The starting design is an 85-residue minibinder that rests two helices and a strand against its target, a dienelactone hydrolase domain-containing protein.

Target sequence: MEEFQVDGGKMTAYLAAPERGEGPGVLVLHTWWGLTDFFKSFCDRLAGEGFVVLAPDLYHGATTATIEQAKRLRSKVDRSQVRKEIIAAADALRSHPYVRGDRFATVGFSLGAYWALWLVESRPSDIAAVVLFYGKRAGDYSGTQARFLGHFAERDEFESLPAVRKVEKQMQTAGKQVTFHIYPDTGHWFFEADRSEAYHPTAAQLAWERTVAFLHDHLGS

Starting design: GVSFKNKKLAKKLADEILLIFYDFFEGLLGAVQKEEKLEKIEKENGIEISIDTEALTIKFSDGEVRFTRKEMERIYKKAKKRRDQ

Computed backbone of the complex, before any changes:
Amino acid sequence: MEEFQVDGGKMTAYLAAPERGEGPGVLVLHTWWGLTDFFKSFCDRLAGEGFVVLAPDLYHGATTATIEQAKRLRSKVDRSQVRKEIIAAADALRSHPYVRGDRFATVGFSLGAYWALWLVESRPSDIAAVVLFYGKRAGDYSGTQARFLGHFAERDEFESLPAVRKVEKQMQTAGKQVTFHIYPDTGHWFFEADRSEAYHPTAAQLAWERTVAFLHDHLGS
Amino acid sequence: GVSFKNKKLAKKLADEILLIFYDFFEGLLGAVQKEEKLEKIEKENGIEISIDTEALTIKFSDGEVRFTRKEMERIYKKAKKRRDQ
Repeated sequence: MEEFQVDGGKMTAYLAAPERGEGPGVLVLHTWWGLTDFFKSFCDRLAGEGFVVLAPDLYHGATTATIEQAKRLRSKVDRSQVRKEIIAAADALRSHPYVRGDRFATVGFSLGAYWALWLVESRPSDIAAVVLFYGKRAGDYSGTQARFLGHFAERDEFESLPAVRKVEKQMQTAGKQVTFHIYPDTGHWFFEADRSEAYHPTAAQLAWERTVAFLHDHLGS
Repeated sequence: GVSFKNKKLAKKLADEILLIFYDFFEGLLGAVQKEEKLEKIEKENGIEISIDTEALTIKFSDGEVRFTRKEMERIYKKAKKRRDQ
């Protein structure tokens, strides 16, 4: 865990680097569960693929495993502070000595996918690639050259497929290169192995393979 | 400080913001839906919304207006009553 200053206080982030010590940067934005061991392991897996990965702890050490506890935690999290912390983490990643290239990728899960899309709209020149897991946001993406990959659940109680397709269409109309995959027989959190009721190993493996290939194609090598 | 116009606008917006916030707390909205609704209000009014269980702060270009937890609860109860009628 690395510590850095942000307007409004200190924050921490999980850093994972390749064995060689350098590579393109990836910012990982966790779910409303917090920065769990699953997301730290996800960062390690990406580092094993040659990326320098930073995951800000937007809940400052707090994690939860139930929807009821997650709602209580989210009700105490200041959204204005989350924006400041995401920007600070993006700046820390961009300037990190191990990071190569002028642009980074962001990968977001559920609520983190909303924030990833917020970030690319806010910093359109800094991001080359965006990967979304079962979360979306309507916005103006005309100012970025980022490419978009999405992984969405077929039976998602939180994200309707029509709403997801509407965002995809808006991106396409704005001239963005976007690919949203729908995974059969999956629900929200299907990628998260620590959520056994939702985890779908076959879909998760396919989403992982697609993510790694996409990041290599668009962050360079 | 904050202009009278912006103080008046903050009071008007607080009704809508608090309905969204407490609808999320009650399970009637998902986390992404809450963020989308709040962001729409921000963009339409040129403001920034900061809210948790202890305070609502609405930031304008000329300052901010803050509502305490007790004020939030009072405003929400009135706004919910009007919506339910």

The binder's first helix lays phenylalanines against the target around Arg74 and Ser75. Its second helix runs past target Tyr114, pairing glutamates with arginines and a lysine, while its first strand follows target residues Lys76 to Ser80. All structures here are computed, and each substitution's effect is inferred from those predictions rather than measured.

Round 1: Where does the Leu38 to Phe variant stand relative to the starting design?

Result: Far behind in predicted binding. Leu38, in the binder's second helix, rests against target Arg79, and the variant cannot be placed reliably. The aromatic ring may be too bulky here.

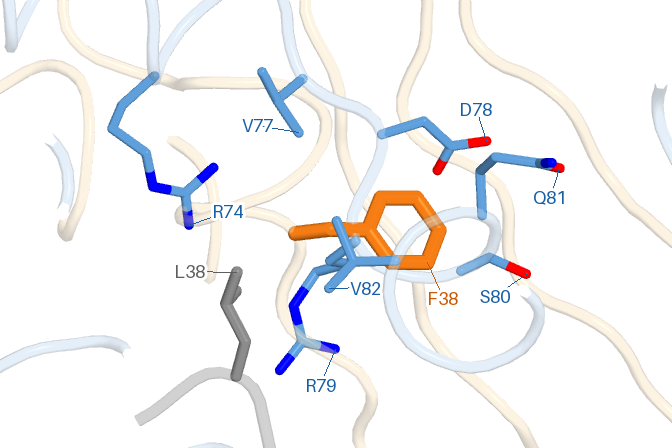
Leu38 to Phe, overlaid on the earlier pose near target Arg79, with the old side chain gray, the new one orange and target residues blue. Only one of the repeated predictions is pictured each time, with dashes for its possible hydrogen bonds; some don't hold up in repeat predictions, and the text doesn't count them.

Round 2: Does the Glu39 to Asp variant hold the target more tightly?

Result: Seemingly not; its modelled grip stays similar. The shorter acid keeps the links to target Tyr114 and Arg137 and adds salt bridges to Arg79 and Arg83, while binder Phe21 loses touch with target Ser75. The substitution is not kept.

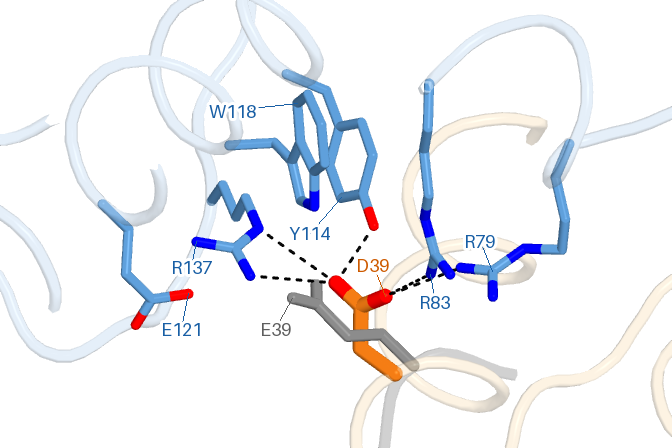
Glu39 to Asp among target Arg79, Arg83, Tyr114 and Arg137.

Round 3: Does Val32 to His strengthen the binder's hold?

Result: No, predicted binding gets weaker. Val32, early in the binder's second helix, leans on target Tyr114. Histidine yields no dependable pose, perhaps because its polar ring fits this spot poorly.

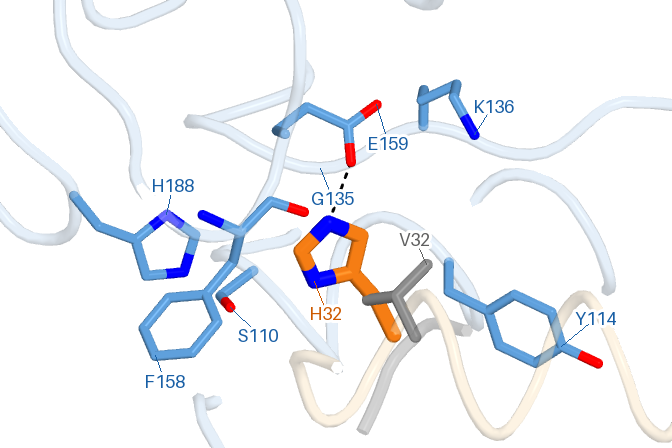
Val32 to His near target Ser110, Tyr114 and Glu159.

Round 4: What is the net effect of changing Glu35 to Trp?

Result: A large loss in predicted binding. Binder Glu35 forms salt bridges with target Arg74 and Arg79 and sits against Tyr114. Tryptophan leaves the pose uncertain, plausibly through both lost charge and added bulk.

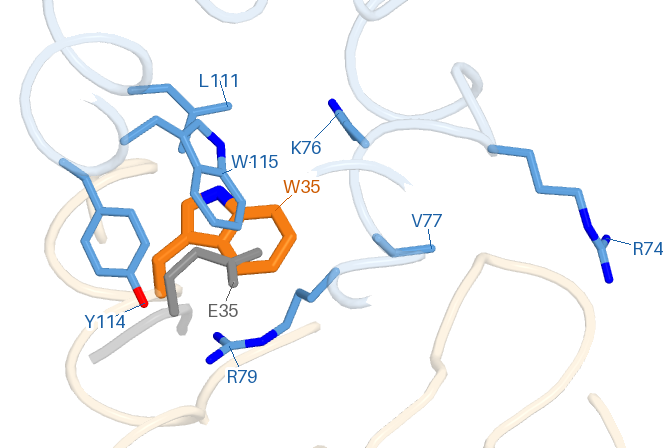
Glu35 to Trp among target Arg74, Arg79 and Tyr114.

Round 5: Does Val32 to Thr reduce the binder's affinity?

Result: No, computed affinity seems steady. Threonine has much the same branched shape as valine, which probably explains why it still meets target Tyr114. The starting design remains the current lead.

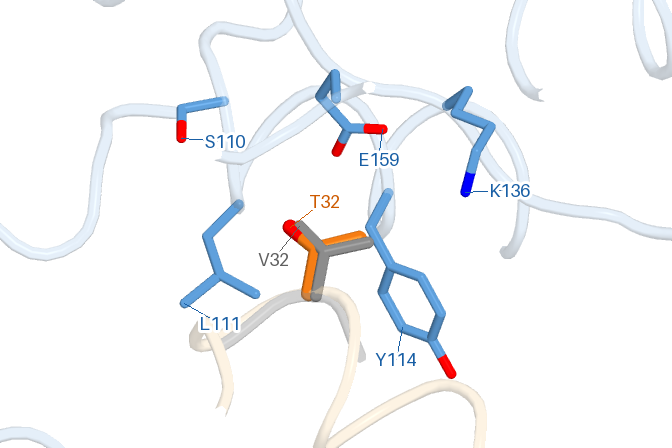
Val32 to Thr beside target Leu111 and Tyr114.

Round 6: Where does Ile49 to Gln place the binder against the current lead?

Result: Far behind, by prediction. Ile49, on the binder's first strand, only grazes target Arg79 and Ser80, so its contacts do not explain why the variant lacks a reliable pose. Isoleucine may support the binder's own fold.

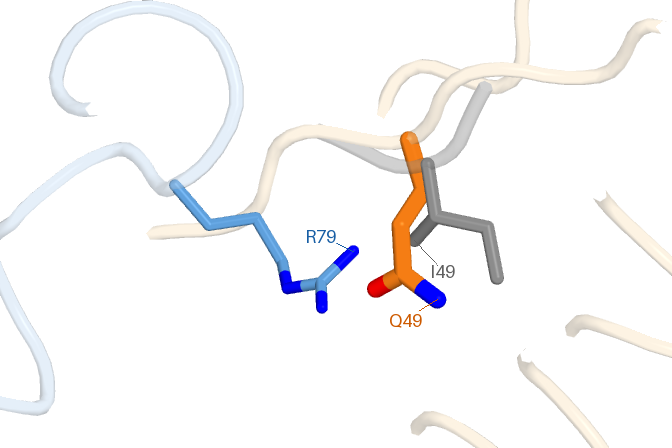
Ile49 to Gln, overlaid on the earlier pose beside target Arg79.

Round 7: Does Leu38 to Gln give a tighter grip?

Result: Seemingly not; the predicted grip loosens sharply. Leucine's contact with target Arg79 gives way to an uncertain pose. Glutamine is similar in size but polar, which suggests that hydrophobic character matters here.

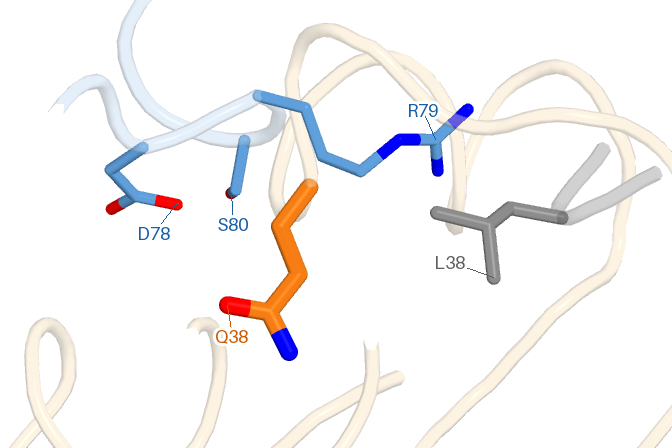
Leu38 to Gln, overlaid on the earlier pose near target Asp78, Arg79 and Ser80.

Round 8: Does Phe25 to Leu strengthen binding?

Result: No, modelled binding stays roughly where it was. Phe25, in the binder's first helix, lies against target Ser75, whereas leucine merely brushes Lys71 and Ser75. The ring seems dispensable, though the current lead retains it.

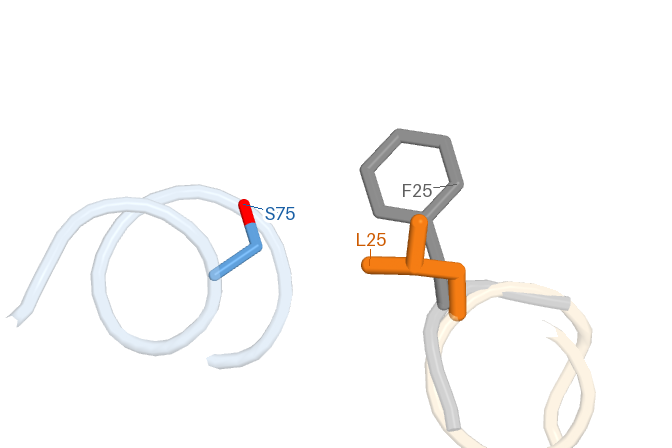
Phe25 to Leu beside target Ser75.

Round 9: What is the net effect of Ser50 to His?

Result: Essentially none on predicted binding. At this position on the binder's strand, both side chains hydrogen bond to target Asp78, which may make them interchangeable. The current lead is unchanged.

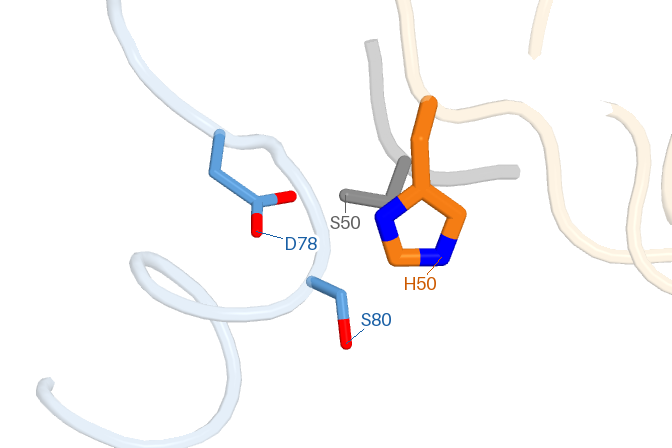
Ser50 to His with target Asp78 and Ser80.

Round 10: Does Val32 to Ile reduce affinity?

Result: No, predicted affinity increases, and this variant becomes the current lead. Isoleucine keeps the contact with target Tyr114 and also reaches Leu111, so its extra carbon probably fills hydrophobic space. Elsewhere, binder Ile51 gains a backbone hydrogen bond to target Asp78.

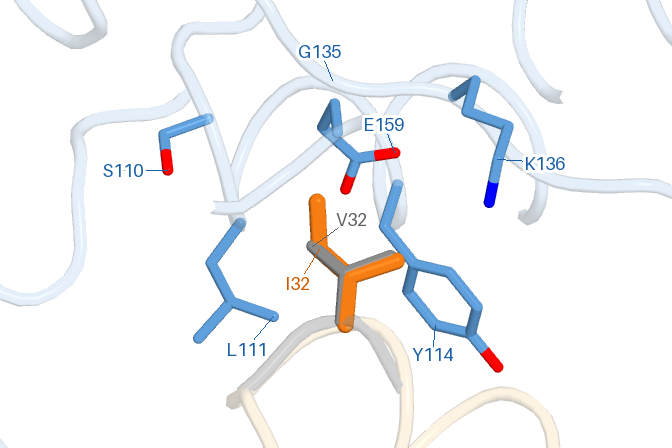
Val32 to Ile among target Leu111, Tyr114 and Gly135.

Round 11: Where does the Glu39 to Val variant stand against the current lead?

Result: Far behind in computed binding. Binder Glu39 hydrogen bonds to target Tyr114 and pairs with Arg137. Valine's side chain can do neither, and no convincing pose emerges. Since aspartate is tolerated, the acid group looks important.

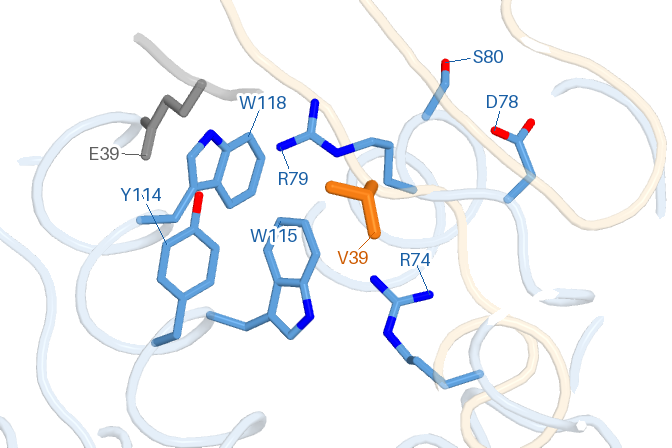
Glu39 to Val, overlaid on the earlier pose near target Arg79, Tyr114 and Trp118.

Round 12: With Ile32 in the binder, does Leu38 to Gln tighten its hold?

Result: Seemingly not; the modelled hold is again far looser. Replacing the leucine that lies against target Arg79 leaves the placement unresolved, and better packing at binder position 32 apparently cannot compensate.

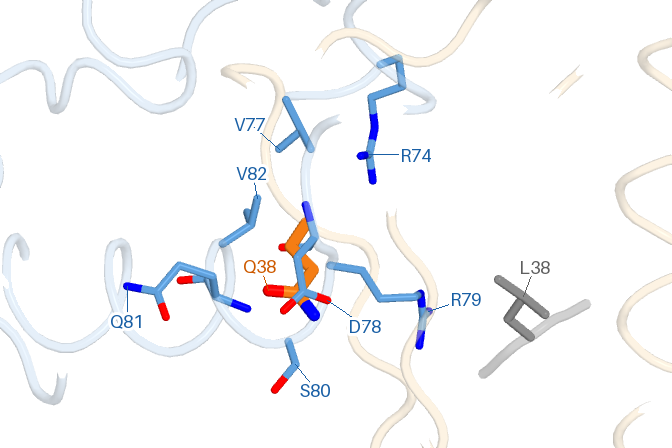
Leu38 to Gln, overlaid on the earlier pose near target Arg74, Arg79 and Val82.

Round 13: Does Ser50 to Gly strengthen the binder's hold?

Result: Yes, it strengthens predicted binding and is carried forward. Serine's hydrogen bond to target Asp78 disappears, but its neighbours engage target Arg79: binder Ile49 through a backbone hydrogen bond, and Ile51 through packing. Glycine may let the strand settle closer.

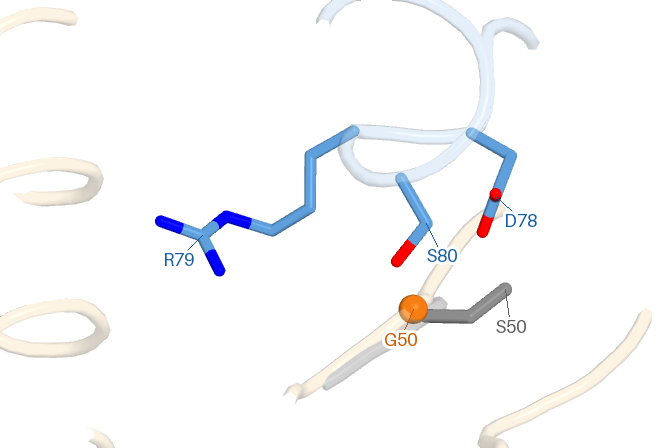
Ser50 to Gly alongside target Asp78, Arg79 and Ser80.

Round 14: What does Asp52 to Ser do to binding overall?

Result: No net effect is predicted, so the current lead stands. Serine still touches target Lys76 and Asp78 and removes a negative charge near the latter, while binder Ile32 loses contact with target Ser110. Easing that repulsion seems insufficient alone.

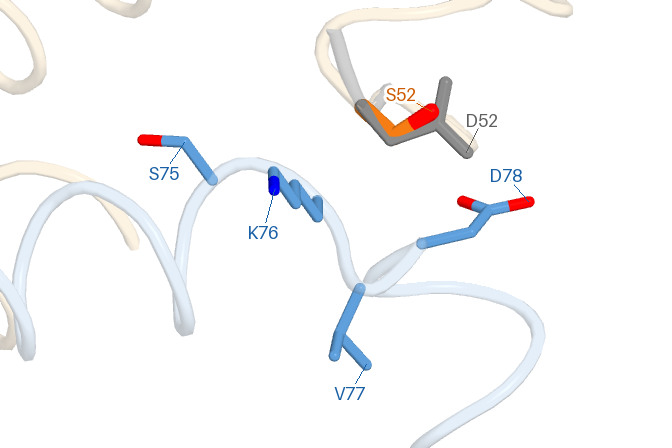
Asp52 to Ser beside target Lys76 and Asp78.

Round 15: Does Lys34 to Ser lower affinity?

Result: No, computed affinity rises, and the substitution joins the current lead. Lys34, on the binder's second helix, holds a positive charge near target Arg74. Serine replaces that likely repulsion with a hydrogen bond, and binder Ala31 and Glu35 make new contacts with the same arginine.

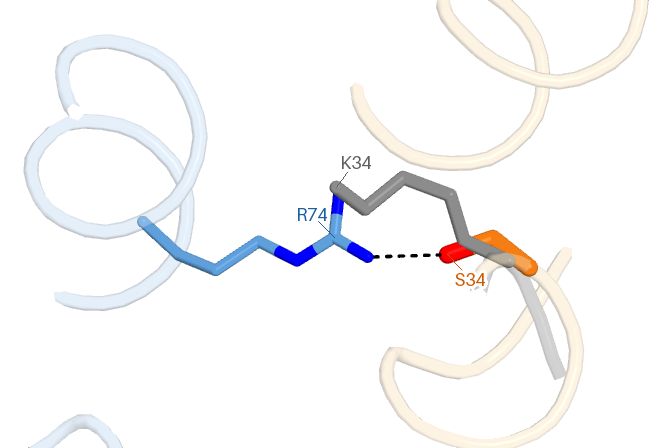
Lys34 to Ser next to target Arg74.

Round 16: How does the Gly50 to Asn variant compare with the current lead?

Result: It falls far behind in predicted binding. Binder Gly50 by now makes a backbone hydrogen bond to target Ser80. Asparagine bonds to that residue's backbone and touches target Asp78, but binder Ile51 loses its links to target Asp78 and Arg79. The strand's fit probably suffers, though size alone is an incomplete explanation, since histidine matches serine in round 9.

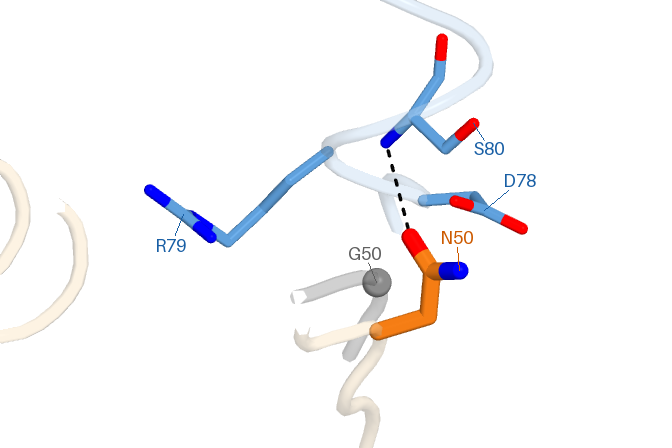
Gly50 to Asn alongside target Asp78, Arg79 and Ser80.

Round 17: Do Phe25 to Val and Glu42 to Gln together tighten the grip?

Result: Seemingly not; the predicted grip loosens greatly. In the current lead, Phe25 rests on target Arg72 and Ser75, and Glu42 forms salt bridges with target Arg79 and Arg83. The variant has no trustworthy pose, and lost packing, lost charge or both could be responsible.

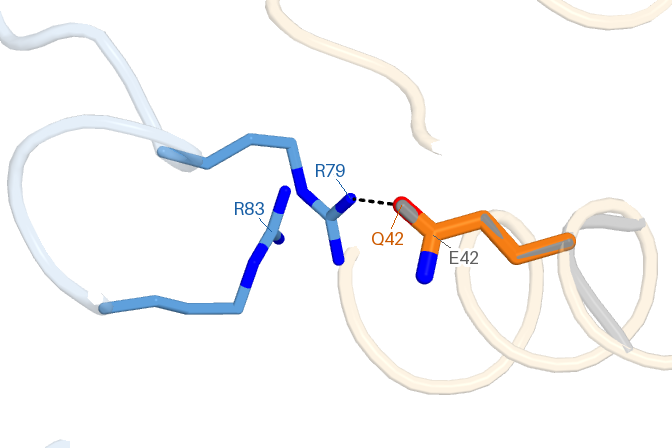
Glu42 to Gln near target Arg79 and Arg83.

Round 18: Do Gly30 to Thr and Asp52 to Ser together strengthen binding?

Result: Yes, modelled binding strengthens, and both are kept. Gly30, in a binder loop, has no consistent target contact, whereas threonine reaches target Phe158. Binder Ser52 again removes the like charge near target Asp78. Its neutral showing in round 14 points toward threonine, but the lead has since changed and threonine is never tested alone, so the gain belongs to the pair.

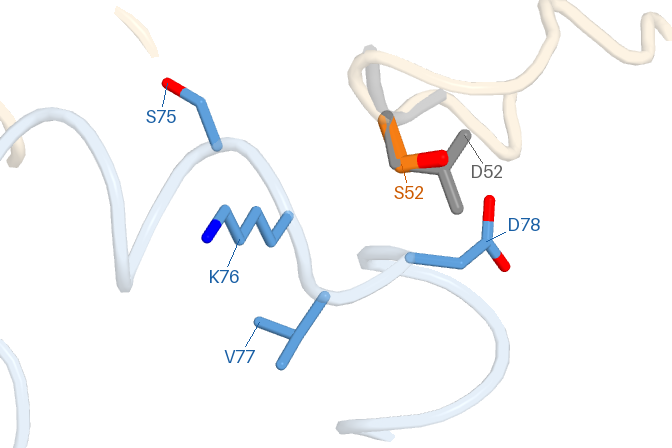
Asp52 to Ser with target Lys76, Val77 and Asp78.

The round 18 variant is the best overall, with predicted binding far better than the start's. It carries Gly30 to Thr, Val32 to Ile, Lys34 to Ser, Ser50 to Gly and Asp52 to Ser.

Final design: GVSFKNKKLAKKLADEILLIFYDFFEGLLTAIQSEEKLEKIEKENGIEIGISTEALTIKFSDGEVRFTRKEMERIYKKAKKRRDQ

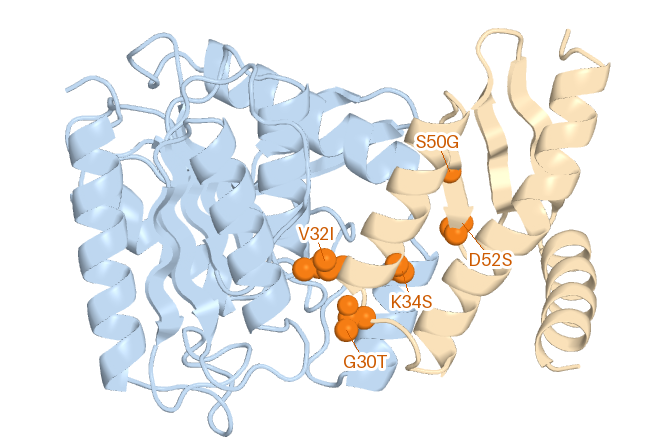
The final complex, with the target pale blue, the binder pale orange and side chains that differ from the start as orange spheres.

Against this target, the predictions favor an acidic second helix with well-fitted hydrophobic residues. Binder Glu35 pairs with target Arg74 and Arg79, and either acid at position 39 serves target Tyr114 and Arg137. Binder Glu42 adds salt bridges, though its contribution is not isolated. Of the residues tried, isoleucine at binder position 32 best suits target Leu111 and Tyr114, and leucine at 38 best suits target Arg79. A small, neutral hydrogen bonding residue is favored at binder position 34.

Along the binder's strand, the predictions favor Ile49 and Gly50, with backbone hydrogen bonds running to target Asp78 through Ser80. Binder Thr30 and Ser52 help as a pair, and position 25 accepts phenylalanine or leucine. The binder choices they weigh against are histidine at 32, lysine at 34, hydrophobic replacements for the acids at 35 and 39, phenylalanine or glutamine at 38, glutamine at 49 and asparagine at 50.